Reading the interface of a minibinder designed for RsbS

The starting design is a three-helix minibinder of 81 residues that rests its first two helices against RsbS, a negative regulator of sigma-B from Actinomycetes. All structures and outcomes here come from computer modelling, and none from experiment.

Target sequence: MVEVGGVLVATLGDELDDAEALAFQHDVAARVVRERVRGVLLDISALEVVDSFISKVIGDTASVVRVLGARVAVVGMRPAVAITLVELGLPLAGVTTALTLDHGMRALTRPGDGAGLPPVGDGAARGPGTP

Starting binder sequence: PSPDEIRAAEHAEIIQELALPMFEYMQRARRAYAEKGDEPFLRKAEEAFRRFKAAYRIWERDPQNDDAFNEQLRVVAAIQQ

The binder's first helix runs past target Pro79, Val86 and the stretch from Thr97 to Leu99, with binder Phe23 in a largely hydrophobic patch. Its second helix faces target Ile83 and Glu87. Each step makes substitutions in the binder and is compared with the parent, the best design so far.

Step 1. Binder Ile15, in the first helix, rests against target Pro79. What does I15V do?

Prediction: The substitution is predicted to be neutral, and the parent stays. Valine still reaches Pro79, so the extra carbon of isoleucine seems dispensable.

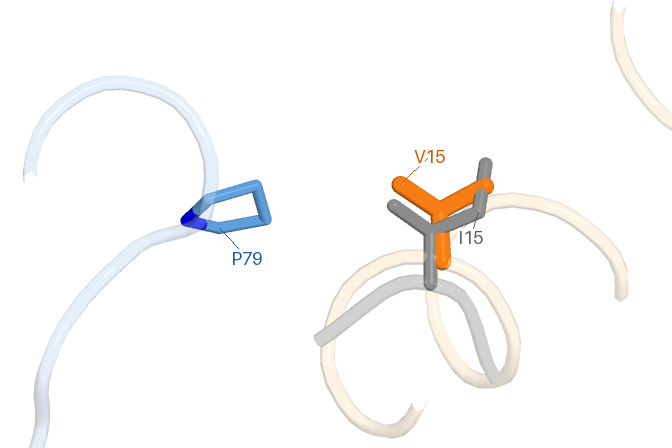
I15V beside target Pro79, with the old side chain gray, the new one orange and target residues blue. Each close-up shows one of several predicted models, with close polar atoms joined by dashes; the text goes by what most predictions agree on, which may be fewer bonds.

Step 2. Binder Phe23 nestles among target Met77, Ala82, Leu85, Val86, Leu92 and Thr97. Binder Gln27 and Arg30 hydrogen-bond to the target backbone at Leu90 and Val86, respectively, while Phe49 covers target Ile83, Val86 and Glu87. What follows from F23W, Q27I, R30S and F49R?

Prediction: A large predicted loss, with no reliable placement of the binder. Tryptophan may crowd the patch and arginine may suit nonpolar surface poorly, but neither is tested alone.

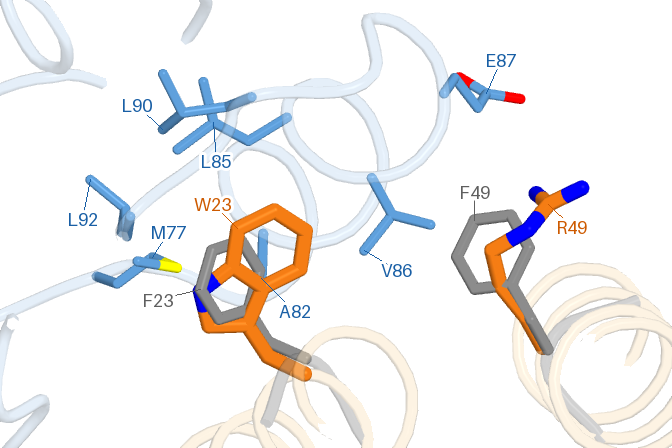
F23W and F49R, overlaid on the parent's pose, near target Met77, Leu85, Val86 and Glu87.

Step 3. Binder Ala19 touches target Pro79, Leu20 lies along target Thr97 to Leu99, Glu24 hydrogen-bonds to Thr97, and Tyr56 meets target Pro79, Ala80 and Ile83. How do A19S, L20F, E24Q and Y56F fare?

Prediction: Together they are predicted to weaken binding. Yet these positions keep their partners, with Phe20 adding target Met77 and Gln24 bonding to the target's Val95 backbone. The contacts do not explain the loss.

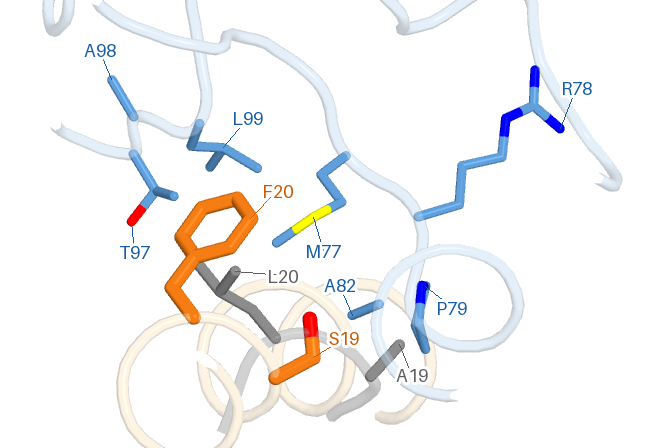
L20F and A19S near target Met77, Pro79 and Thr97 to Leu99.

Step 4. Binder Arg30 leans on target Val86 and hydrogen-bonds to its backbone. What if R30E reverses the charge?

Prediction: The variant is expected to be a weaker binder. Glu30 only grazes target Val86 and Gly89, and binder Phe52 loses target Ile83, although Gln27 gains target Pro91. Glutamate probably gives up arginine's contacts without offering a useful replacement.

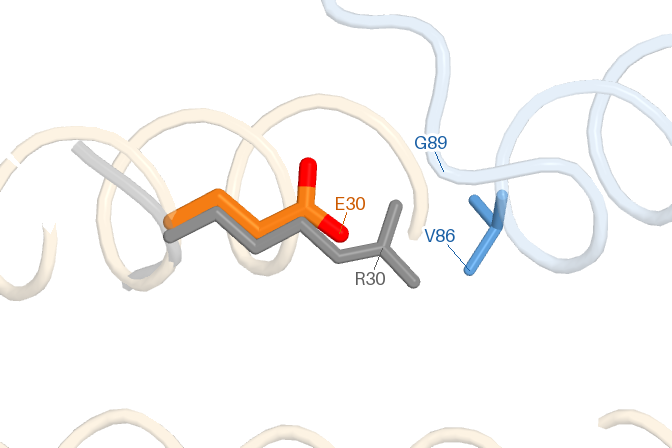
R30E beside target Val86 and Gly89.

Step 5. Binder Phe23 fills the patch around target Leu85 and Leu92. What comes of adding a hydroxyl with F23Y?

Prediction: This is predicted to be deleterious. The ring loses target Ala82 and Leu92, binder Gln27 loses its bond to target Leu90, and Gln16 leaves target Leu99. The hydroxyl likely fits poorly in this greasy space and displaces the ring.

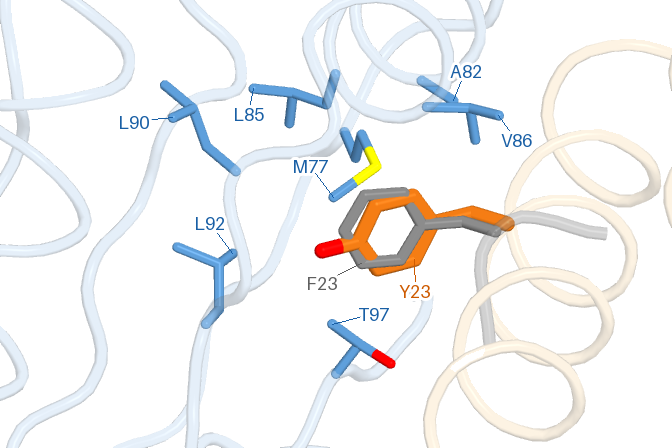
F23Y among target Met77, Ala82, Leu85, Val86, Leu92 and Thr97.

Step 6. Binder Leu20, Phe23 and Phe49 supply nonpolar contact from target Leu99 across to Ile83, and Arg57 forms a salt bridge with target Glu87. What about L20Q, F23R, F49Y and R57V?

Prediction: Binding is predicted to weaken greatly, and no trustworthy pose emerges. A charge in the hydrophobic patch is a plausible cause, though the other substitutions may contribute.

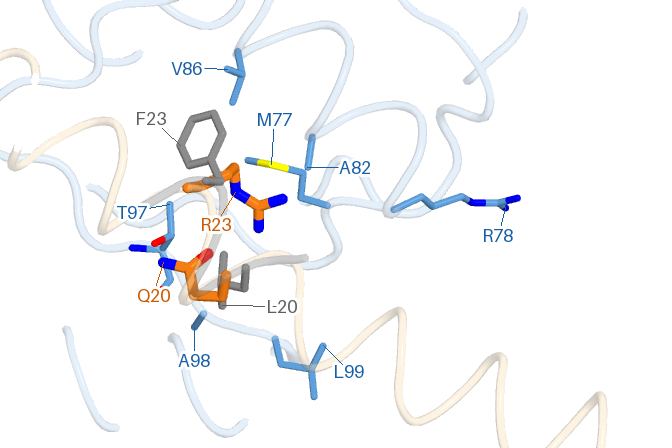
F23R and L20Q, overlaid on the parent's pose, near target Met77, Val86 and Thr97 to Leu99.

Step 7. Binder Leu20 lies against target Thr97, Ala98 and Leu99. How does L20M compare?

Prediction: The result is a predicted loss. Methionine touches the same residues, so the contacts give no reason. Perhaps branched leucine fits more snugly than a flexible chain.

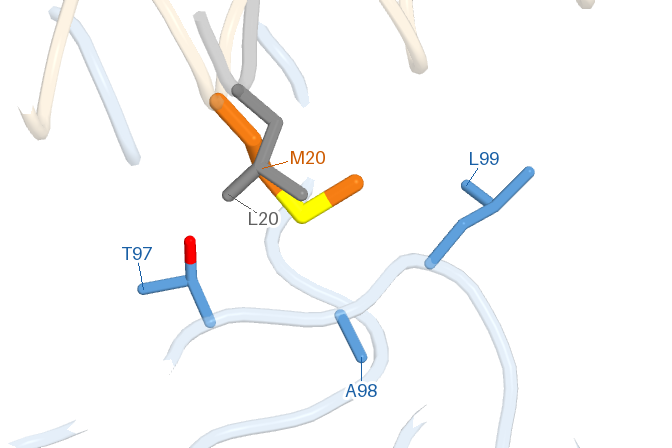
L20M against target Thr97, Ala98 and Leu99.

Step 8. Binder Ile15 and Ala19 touch target Pro79, Glu17 touches target Leu99, and Lys53 rests on target Ile83 while pairing with Glu87. What do I15L, E17D, A19P and K53R bring?

Prediction: They are predicted to be strongly deleterious. Leu15 leaves the target, binder Gln16 loses Leu99 and Phe23 loses target Ala82, while Arg53 keeps the salt bridge. Proline may distort the first helix, but its effect is not isolated.

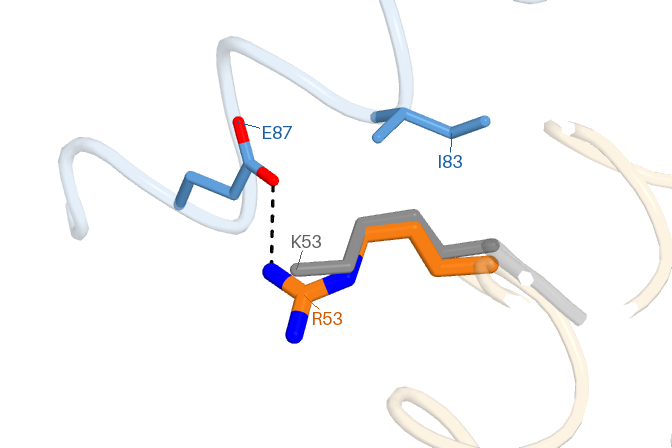
K53R beside target Ile83 and Glu87.

Step 9. Binder Arg30 and Phe49 meet target Val86, Tyr56 covers target Pro79, Ala80 and Ile83, and Arg57 pairs with target Glu87. What happens with R30A, F49G, Y56R and R57I?

Prediction: A much weaker binder is expected, and its position on the target is uncertain. Removing two aromatic rings and a salt-bridge partner probably strips away the second helix's grip.

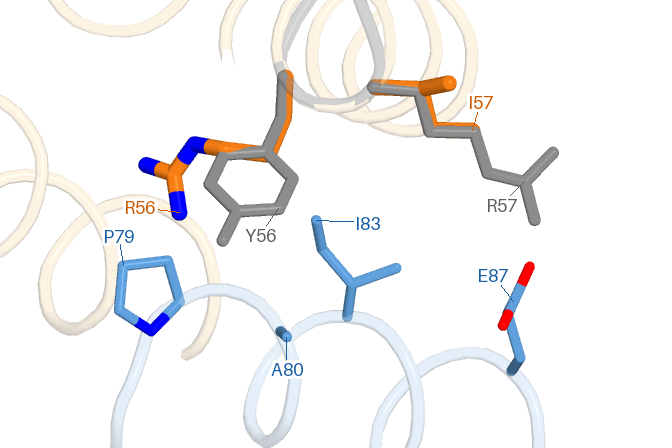
Y56R and R57I, overlaid on the parent's pose, near target Pro79, Ala80, Ile83 and Glu87.

Step 10. Binder Ala19 touches target Pro79, Leu20 spans target Thr97 to Leu99, Gln27 bonds to the target's Leu90 backbone, and Phe52 meets target Ile83. Where do A19V, L20E, Q27M and F52Y lead?

Prediction: The set is predicted to weaken binding. Val19 adds target Met77 and Tyr52 keeps Ile83, but Glu20 loses Leu99 and Met27 forfeits the hydrogen bond. Either loss could matter.

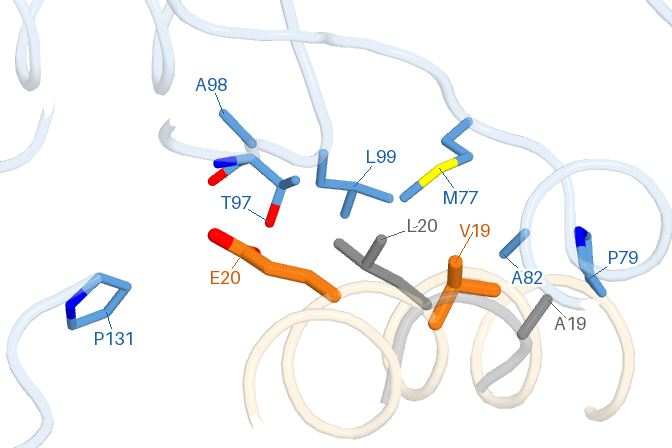
L20E and A19V near target Met77, Pro79 and Thr97 to Leu99.

Step 11. Binder Ala9 and Lys44 lie away from the interface, Ile15 touches target Pro79, and Glu24 bonds to target Thr97. What is the effect of A9R, I15L, E24Q and K44R?

Prediction: The combination is predicted to be deleterious. Gln24 adds a bond to the Thr97 backbone, but Leu15 only brushes Pro79 and binder Gln16 loses target Leu99. Looser packing at this end of the helix may be responsible.

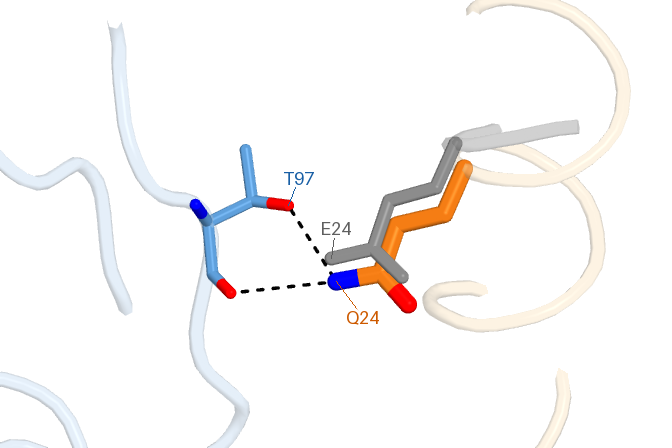
E24Q beside target Thr97.

Step 12. Binder Glu24 bonds to target Thr97 and Arg30 to the target's Val86 backbone, while Ala32 and Gln72 make no lasting target contact. How do E24Q, R30F, A32R and Q72L fare?

Prediction: They are predicted to strengthen binding, and all four enter the new parent. Gln24 adds the Thr97 backbone bond, and Phe30 trades Val86 for target Pro91, which binder Phe23 now also touches. Binder Gln27 switches from the target's Leu90 backbone to that of Pro91 and Val95, while Gln16 loses target Leu99. Closer engagement of the Pro91 loop may explain the gain, but no single substitution can be credited.

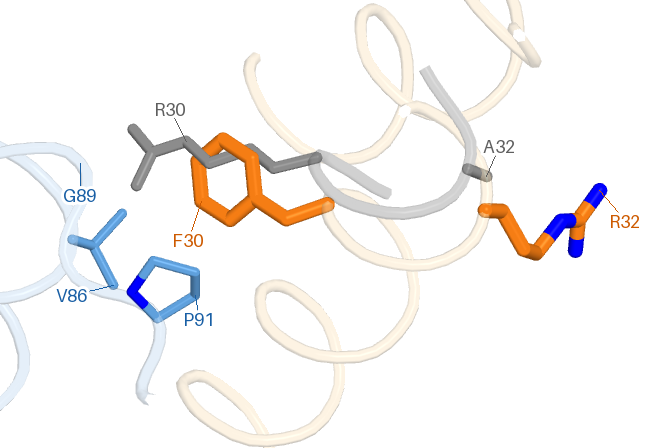
R30F and A32R, with target Val86, Gly89 and Pro91.

Step 13. Binder Pro21 sits in the first helix without holding on to the target. What does P21E change?

Prediction: This is predicted to be beneficial and is carried forward. Glu21 also stays off the target, but binder Gln16 regains target Leu99. Proline lacks the backbone NH used in helical hydrogen bonds, so replacing it may steady the helix.

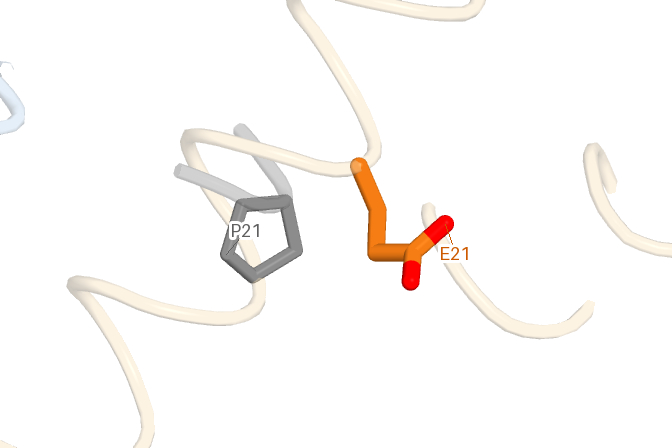
P21E, with no target residue near enough to be drawn.

Step 14. Binder Gln27 now hydrogen-bonds to target Thr97 and the backbone of Pro91, Leu92 and Val95. Binder Ile15 and Gln16 touch target Pro79, and Lys53 pairs with target Glu87. What about I15Q, Q16S, Q27N and K53R?

Prediction: The predicted loss is large. The binder shifts, Asn27 and Ser16 only skim the target, and binder Phe23 loses Pro91. Asparagine may be too short to maintain glutamine's bonds, though it is not tested alone.

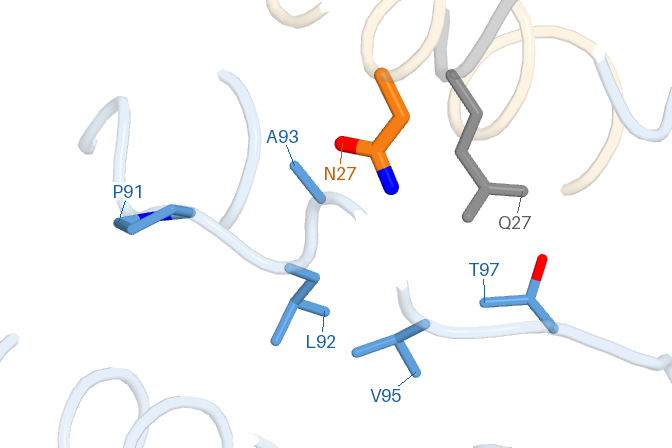
Q27N near target Pro91, Leu92, Ala93, Val95 and Thr97.

Step 15. Binder Leu20 spans target Thr97 to Leu99, Gln27 bonds to the target's Pro91 loop, Glu35 is off the interface, and Lys53 pairs with target Glu87. What follows from L20I, Q27K, E35Q and K53I?

Prediction: This variant is expected to be a far weaker binder. The pose moves, Ile20 loses target Ala98, and Lys27 keeps only part of the hydrogen-bond network, though binder Gln16 gains target Met77. Neither position 53 nor binder Arg57 now pairs with Glu87, which likely adds to the cost.

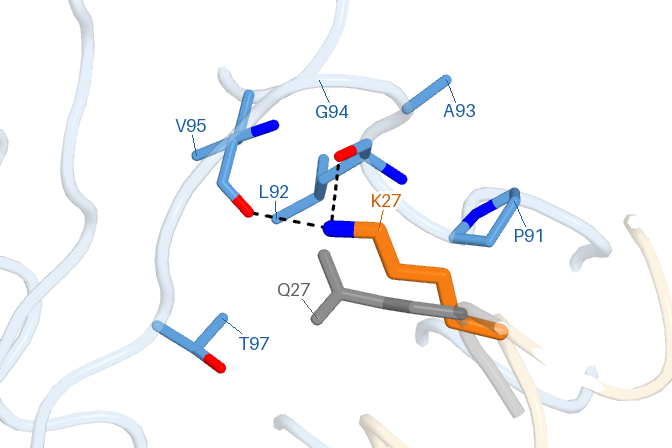
Q27K near target Pro91, Leu92, Val95 and Thr97.

Step 16. Binder Met26 rests on target Val86. What does M26V do?

Prediction: It is predicted to be neutral and is not kept. Valine preserves the contact, and binder Gln16 gains a bond to the target's Met77 backbone. A smaller hydrophobic side chain apparently suffices.

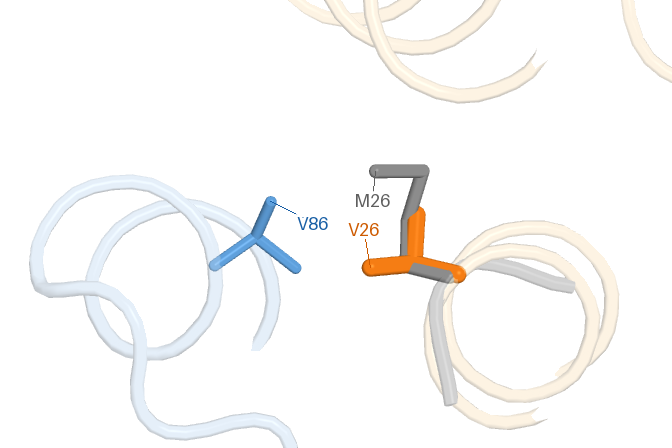
M26V beside target Val86.

Step 17. Binder Arg28, in the first helix, has no consistent target partner. How does R28L compare?

Prediction: Predicted binding is about the same, so the parent stands. Leucine finds no partner either, which probably explains the indifference.

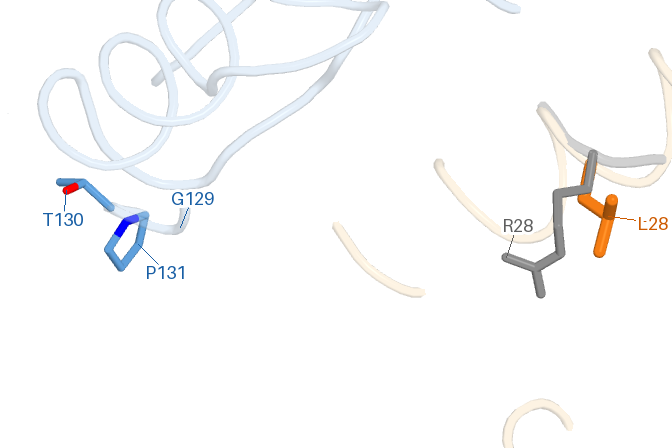
R28L with target Gly129, Thr130 and Pro131.

Step 18. Binder Glu17 touches target Leu99. What comes of E17S?

Prediction: Little change in binding is predicted, and the parent remains. Serine only grazes Leu99, while binder Gln27 and Lys53 lose some packing against target Pro91 and Glu87, respectively. These contacts appear to be minor.

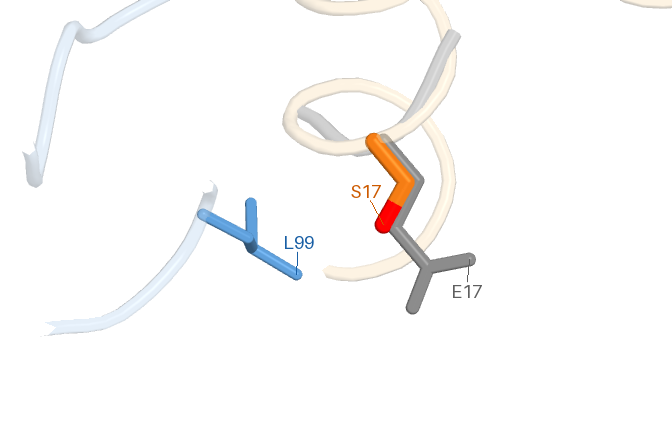
E17S beside target Leu99.

The best design is the one from step 13, carrying P21E, E24Q, R30F, A32R and Q72L. Its interface is modelled with confidence, and it is expected to be a much stronger binder than the starting design.

Final binder sequence: PSPDEIRAAEHAEIIQELALEMFQYMQRAFRRYAEKGDEPFLRKAEEAFRRFKAAYRIWERDPQNDDAFNELLRVVAAIQQ

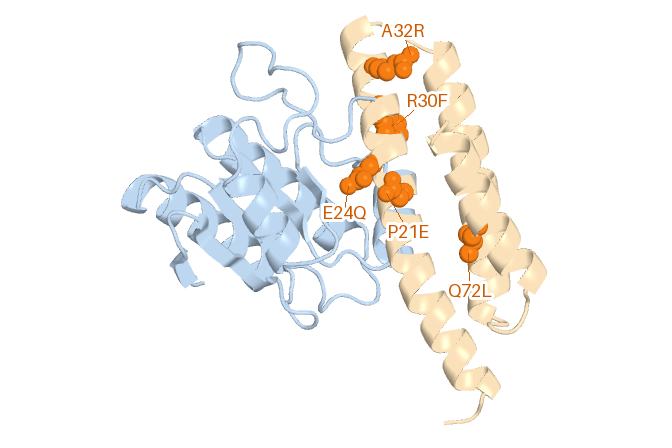
The final complex, with the target pale blue, the binder pale orange and side chains that differ from the start as orange spheres.

What does this target want from a binder? The predictions favor phenylalanine at binder position 23, in the hydrophobic patch, and leucine at 20, against target Thr97 to Leu99. Even tyrosine and methionine, respectively, fare worse there. With evidence only from combined substitutions, they also favor glutamines at 24 and 27 to hydrogen-bond with target Thr97 and the preceding loop, and phenylalanine at 30 against target Pro91. On the same footing, the binder's second helix should keep aromatic Phe49 and Tyr56 over target Ile83, and positive Lys53 and Arg57 beside target Glu87.

Binder positions 15, 17, 26 and 28 each tolerate a smaller side chain. The predictions argue against proline within the first helix, glutamate at 30, polar groups at 23, and giving up the hydrogen bonds of Gln27 or the salt bridges to the target.